Antibody Fv variants against a DUF370 domain-containing protein

Target, a DUF370 domain-containing protein from Thermotogota: MDRVVNVGFESFVVKDRILAVLPVESSAVRRLKQLGMETGKIVNLTFGKRTKAILITNSGHVIFSFLPPKRIIEKLFRN

Starting Fv (each chain numbered sequentially, with H: marking heavy-chain residues, L: light-chain residues and no prefix the target's): VH: QVQLVQSGAEVKKPGASVKVSCKASGYTFTDYPIHWVRQAPGQGLEWMGYIDPENGATKYNEKFRGKATMTSDTSASTAYMELSSLRSDDTAVYYCARDQEGDLYFQYWGQGTTVTVSS VL: DIVMTQSPSTLSASVGDRVTITCKASQDIYKFLAWYQQKPGKAPKLLISDATYLQSGVPSRFSGSGSGTEFTLTISSLQPDDFATYFCQQYFRTPPTFGQGTKLEIK

Nothing here is measured in a laboratory: all structures and outcomes are computed predictions.

1. H:Y105->E replaces a CDR-H3 tyrosine that only grazes target R71 and R78. Is predicted binding weaker or stronger? Result: Neither, so the starting design remains the parent, the best design so far. The glutamate forms a salt bridge with R78, but the cost of pulling both charges out of water may cancel the gain.

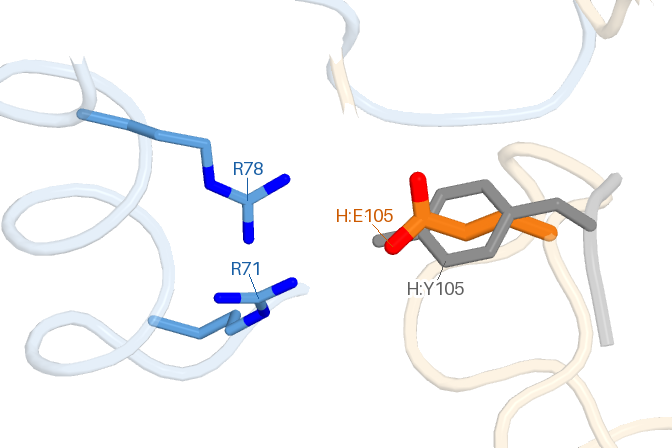
H:Y105->E, with the old side chain gray, the new one orange, and target R71 and R78 blue. In every panel, a dashed line is a polar contact in that particular model; the description keeps to bonds found in a majority of the models.

2. H:D103->Q removes a CDR-H3 charge that pairs with target R71 and K75. Is the variant predicted to hold onto the target as well as before? Result: Yes, and even better; it becomes the parent. The glutamine lies against N6 and hydrogen-bonds to its backbone and side chain, while H:P33 gains contact with F9. A longer, neutral amide that both donates and accepts hydrogen bonds seems to suit this spot better than an acid.

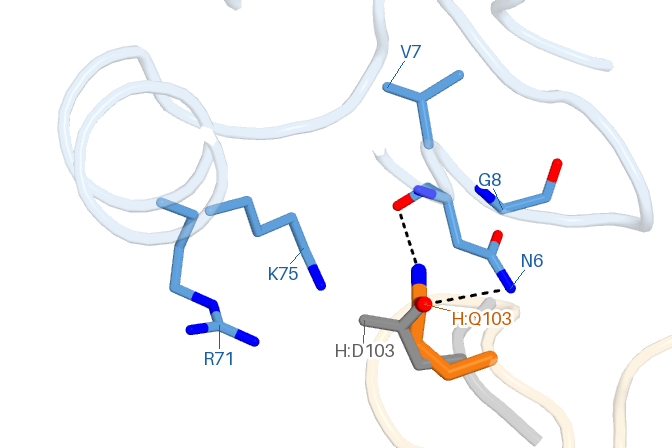
H:D103->Q with target N6, R71 and K75.

3. H:G102->W puts a large ring on a CDR-H3 residue whose backbone hydrogen-bonds to that of target F9. Is this variant predicted to be the better binder? Result: No, predicted worse. The backbone bond survives and the tryptophan meets F9, K49 and F66, but H:P33 and H:Y50 lose F9, and H:T30 loses its bond to K49. The ring probably crowds out these neighbors.

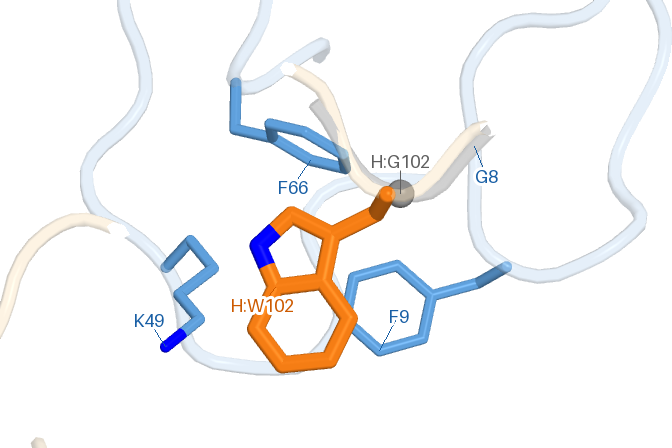
H:G102->W with target F9, K49 and F66.

4. L:D50->F replaces a CDR-L2 aspartate in marginal contact with target R78. Is it expected to let the binder engage more strongly? Result: No, far less strongly. The variant cannot be placed reliably on the target, so its contacts are unknown. A bulky nonpolar ring may be a poor replacement for an acid beside an arginine.

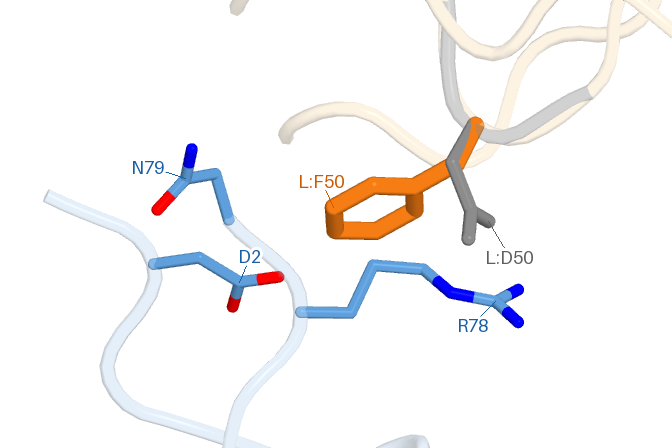
L:D50->F laid onto the parent's pose, with target D2, R78 and N79.

5. L:Y91->H changes a CDR-L3 tyrosine that brushes target N6. Is the variant predicted to be a poorer binder than the parent? Result: No, a better one, and it becomes the parent. The smaller histidine also only brushes N6, while nearby L:R93 now rests against E10. The loop may settle differently, but the contacts do not clearly explain the gain.

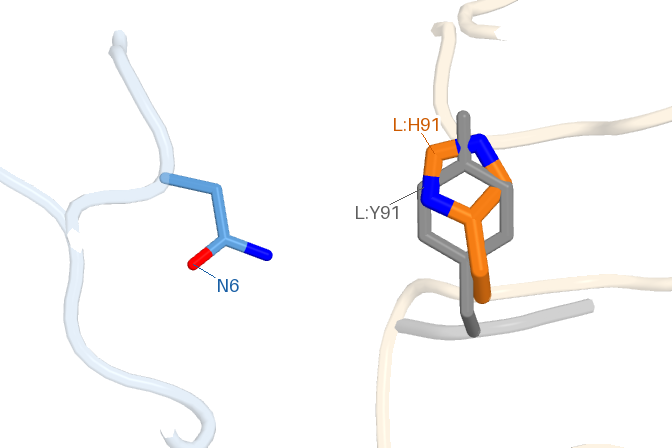
L:Y91->H with target N6.

6. H:Q103->T shortens the residue that lies against target N6 and hydrogen-bonds to its backbone and to K75. What is this predicted to do to the interaction? Result: It loosens it. Threonine makes only faint contact with N6 and K75. Although polar, it is probably too short to reproduce the glutamine's bonds.

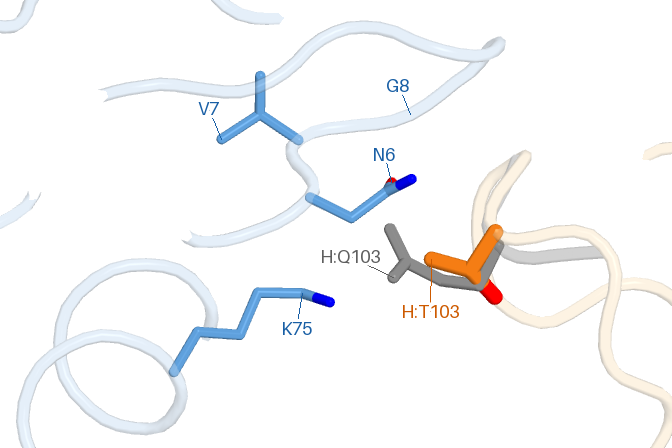
H:Q103->T with target N6 and K75.

7. H:Q103->Y exchanges the same glutamine, bonded to target N6 and K75, for an aromatic residue. Is modelled binding weaker or stronger? Result: Weaker. The tyrosine spreads over N6, V7, G8, L67 and K75 but makes neither hydrogen bond. Broader contact apparently cannot replace well-placed polar bonds here.

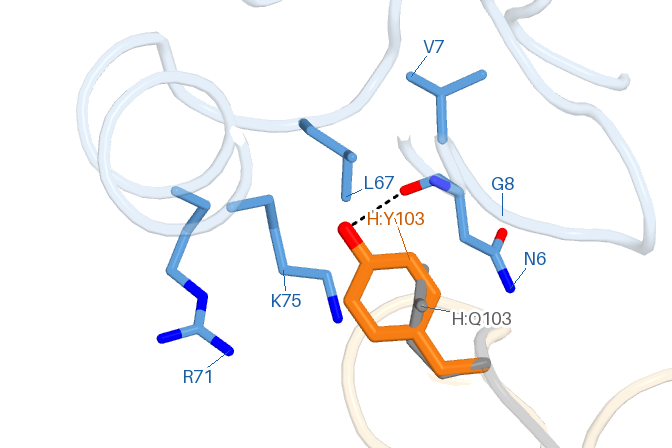
H:Q103->Y with target N6, V7, G8, L67 and K75.

8. H:G102->K adds a long, positive side chain where the binder's backbone pairs with target F9. Is the variant expected to hold on as well as before? Result: No, far less well. No dependable binding arrangement emerges. Lysine likely lacks room, as tryptophan seems to, and its charge may also repel target K49.

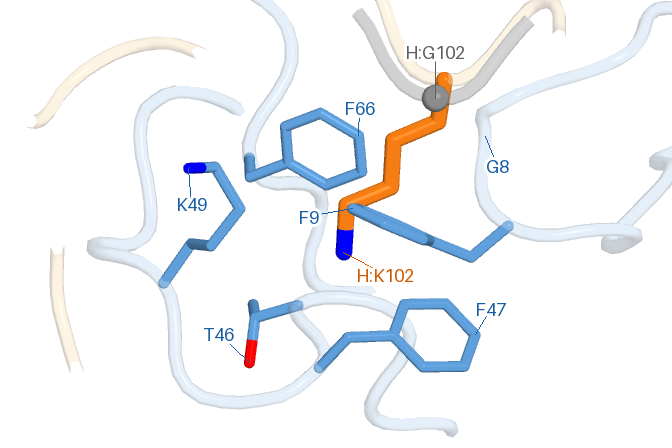
H:G102->K laid onto the parent's pose, with target F9, K49 and F66.

9. H:E101->Y/H:G102->M changes two CDR-H3 neighbors: the glutamate touches target L67 and forms a salt bridge with R71, and the glycine bonds to the F9 backbone. Is this variant predicted to be the better binder? Result: No, predicted far worse. Its position on the target is too uncertain to assign contacts. The other substitutions at H:G102 cast suspicion on methionine, but this pair alone cannot separate the two effects.

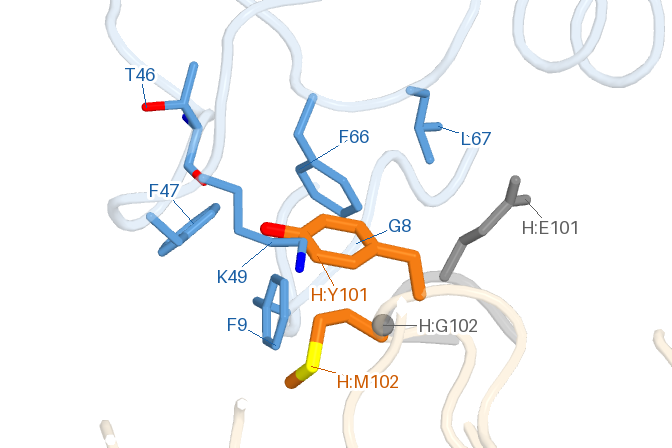
H:E101->Y/H:G102->M laid onto the parent's pose, with target F9, F66 and L67.

10. H:D52->N neutralizes a CDR-H2 aspartate that sits against target K49 in a salt bridge. Will the modelled binder engage more strongly? Result: No, less strongly. Asparagine only skims F9, F47 and K49; H:D31 also loses its bridge to K52, and H:N55 its bond to the G48 backbone. Since the side chain's size hardly changes, the missing charge is the likely cause.

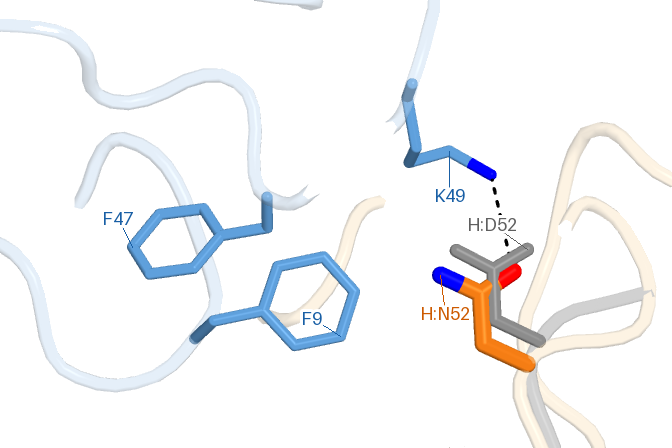
H:D52->N with target F9, F47 and K49.

11. H:D52->A cuts the same partner of target K49 down to a methyl group. Is the variant predicted to be a poorer binder than the parent? Result: Yes, a poorer binder. Alanine makes no lasting contact, and the links from H:T30 to K49, H:D31 to K52 and H:Y50 to F9 disappear. The salt bridge probably helps seat both CDR-H1 and CDR-H2.

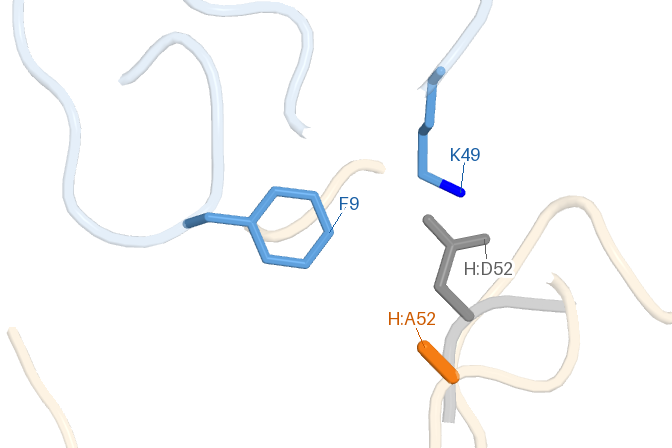
H:D52->A with target F9 and K49.

12. H:Y32->N/H:Q100->D alters a CDR-H1 tyrosine that grazes target K49 and a CDR-H3 glutamine that grazes R71. What is the predicted effect on the interaction? Result: It tightens, and both substitutions pass into the parent. Asparagine still only grazes K49 and aspartate has no steady partner, but H:E101 gains a salt bridge with K75. Extra negative charge may suit this basic patch, though neither substitution can be credited alone.

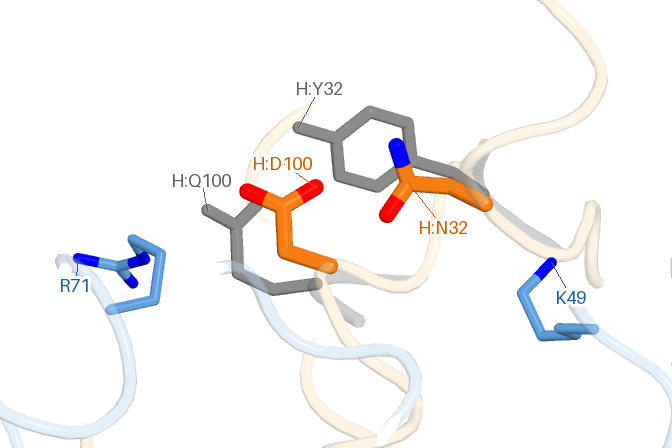
H:Y32->N/H:Q100->D with target K49 and R71.

13. H:Q103->A removes the amide that rests on target N6 and bonds to its backbone. Is predicted binding weaker or stronger? Result: Weaker. Alanine hardly reaches N6, and H:E101 loses its bridge to K75. A regained contact between L:Y30 and target M1 apparently does not make up for these losses.

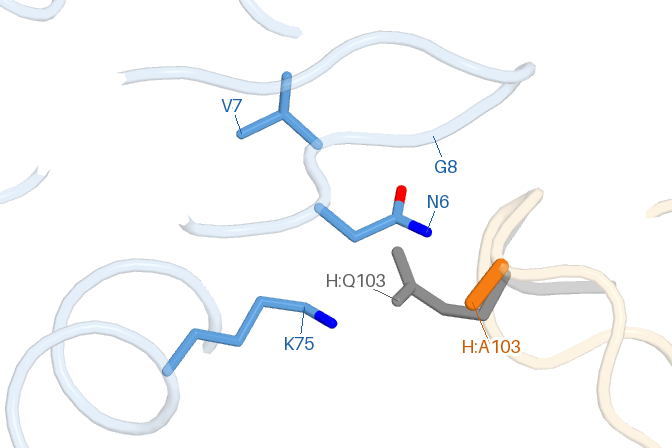
H:Q103->A with target N6 and K75.

14. H:Q103->T now comes in the current parent, again replacing the glutamine bonded to the backbone of target N6. Is the variant predicted to hold on as well as before? Result: No, less well. Threonine scarcely meets N6 or K75, and H:D31 loses a backbone hydrogen bond to K49. The same outcome in two backgrounds suggests that the glutamine's reach matters.

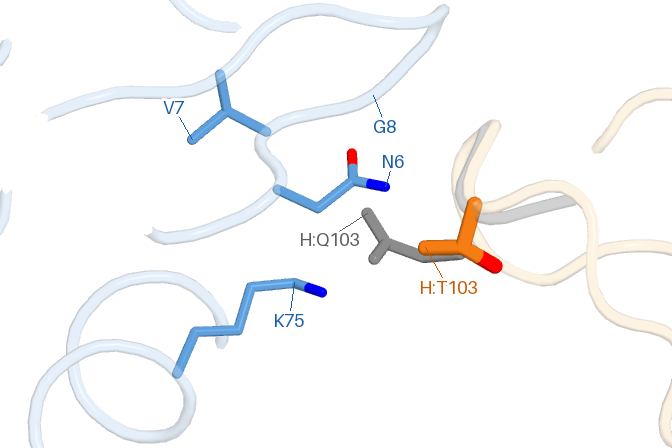
H:Q103->T with target N6, V7, G8 and K75.

15. H:L104->I/L:T94->R changes two residues facing target E10: the CDR-H3 leucine touches it lightly, while the CDR-L3 threonine lies against it and hydrogen-bonds through both backbone and side chain. Is this variant predicted to be the better binder? Result: No, predicted worse. Isoleucine has no steady contact. Arginine keeps the backbone bond and forms a salt bridge with E10, but H:K59 loses its own bridge to E10 and L:R93 its contact there. The new bridge may merely displace existing partners, although either substitution could be responsible.

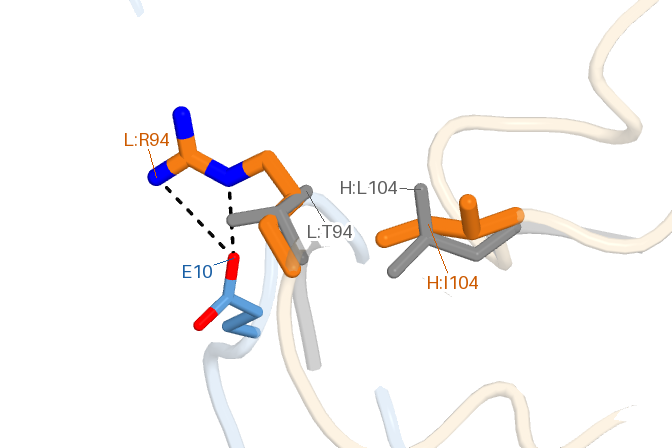
H:L104->I/L:T94->R with target E10.

16. L:R93->S shortens a CDR-L3 residue that leans on target E10. Is it expected to let the binder engage more strongly? Result: No, about as strongly, and the parent keeps its arginine. Serine only just reaches E10, suggesting that the arginine's contact contributes little.

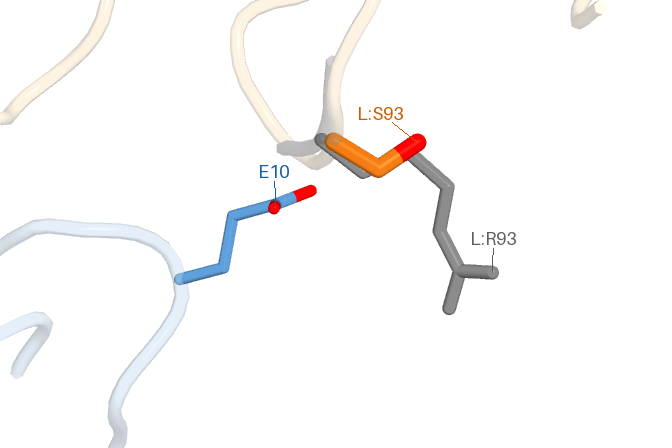
L:R93->S with target E10.

17. H:E101->Y, on its own, replaces the glutamate that touches target L67 and forms salt bridges with R71 and K75. Is the variant predicted to be a poorer binder than the parent? Result: No, a better one, and the substitution is kept. The ring lies across F66, L67, P68 and R71, while H:D100 now bridges to R71 and H:Q103 hydrogen-bonds to K75. Tyrosine likely adds nonpolar contact while its neighbors take over the charged partners. This points to methionine as the problem in variant 9, although the parent differs.

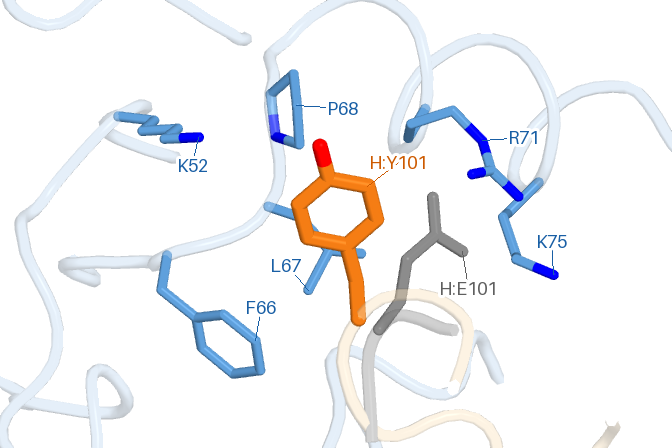
H:E101->Y with target F66, L67, P68, R71 and K75.

The best design overall is variant 17, which carries H:Y32->N/H:Q100->D/H:E101->Y/H:D103->Q/L:Y91->H. It is predicted to bind far better than the starting design, and its interface is modelled with confidence.

Final sequence: VH: QVQLVQSGAEVKKPGASVKVSCKASGYTFTDNPIHWVRQAPGQGLEWMGYIDPENGATKYNEKFRGKATMTSDTSASTAYMELSSLRSDDTAVYYCARDDYGQLYFQYWGQGTTVTVSS VL: DIVMTQSPSTLSASVGDRVTITCKASQDIYKFLAWYQQKPGKAPKLLISDATYLQSGVPSRFSGSGSGTEFTLTISSLQPDDFATYFCQQHFRTPPTFGQGTKLEIK

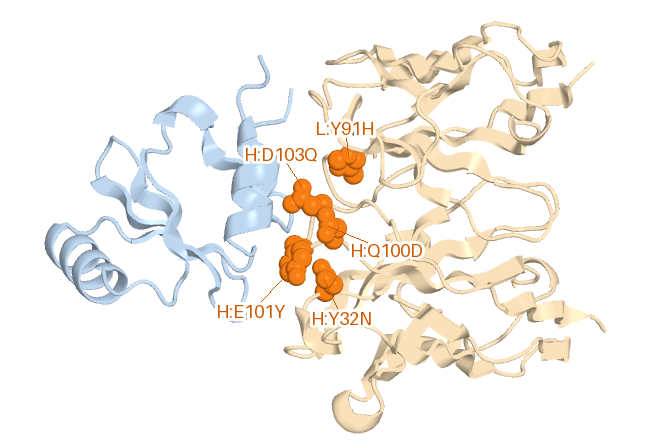
The whole final complex, with the target pale blue, the binder pale orange and the side chains that differ from the start as orange spheres.

Against this target, the predictions favor a CDR-H3 with three distinct neighbors. H:Y101 covers the nonpolar F66 to P68 stretch, at least when H:D100 is available to pair with R71. H:G102 bonds to the F9 backbone, apparently with little room for a side chain. H:Q103 supplies a long, neutral amide for N6 and K75, and outranks aspartate, threonine, alanine and tyrosine.

Around that loop, the predictions favor acids facing the target's basic residues, notably H:D52 at K49 and L:D50 at K75 and R78. In the model, H:P33 and H:Y50 meet F9, the rings of L:F32 and L:F92 meet F12, and L:T94 and H:K59 hold E10, though none of these is varied alone. L:H91 is preferred to tyrosine for unclear reasons, while H:Y105 and L:R93 each tolerate the one replacement tried.

The changes to avoid are bulk at H:G102, loss of the charge at H:D52 and a nonpolar ring at L:D50. New contacts also deserve caution when they come at the expense of a neighbor's hold on F9, K49 or E10.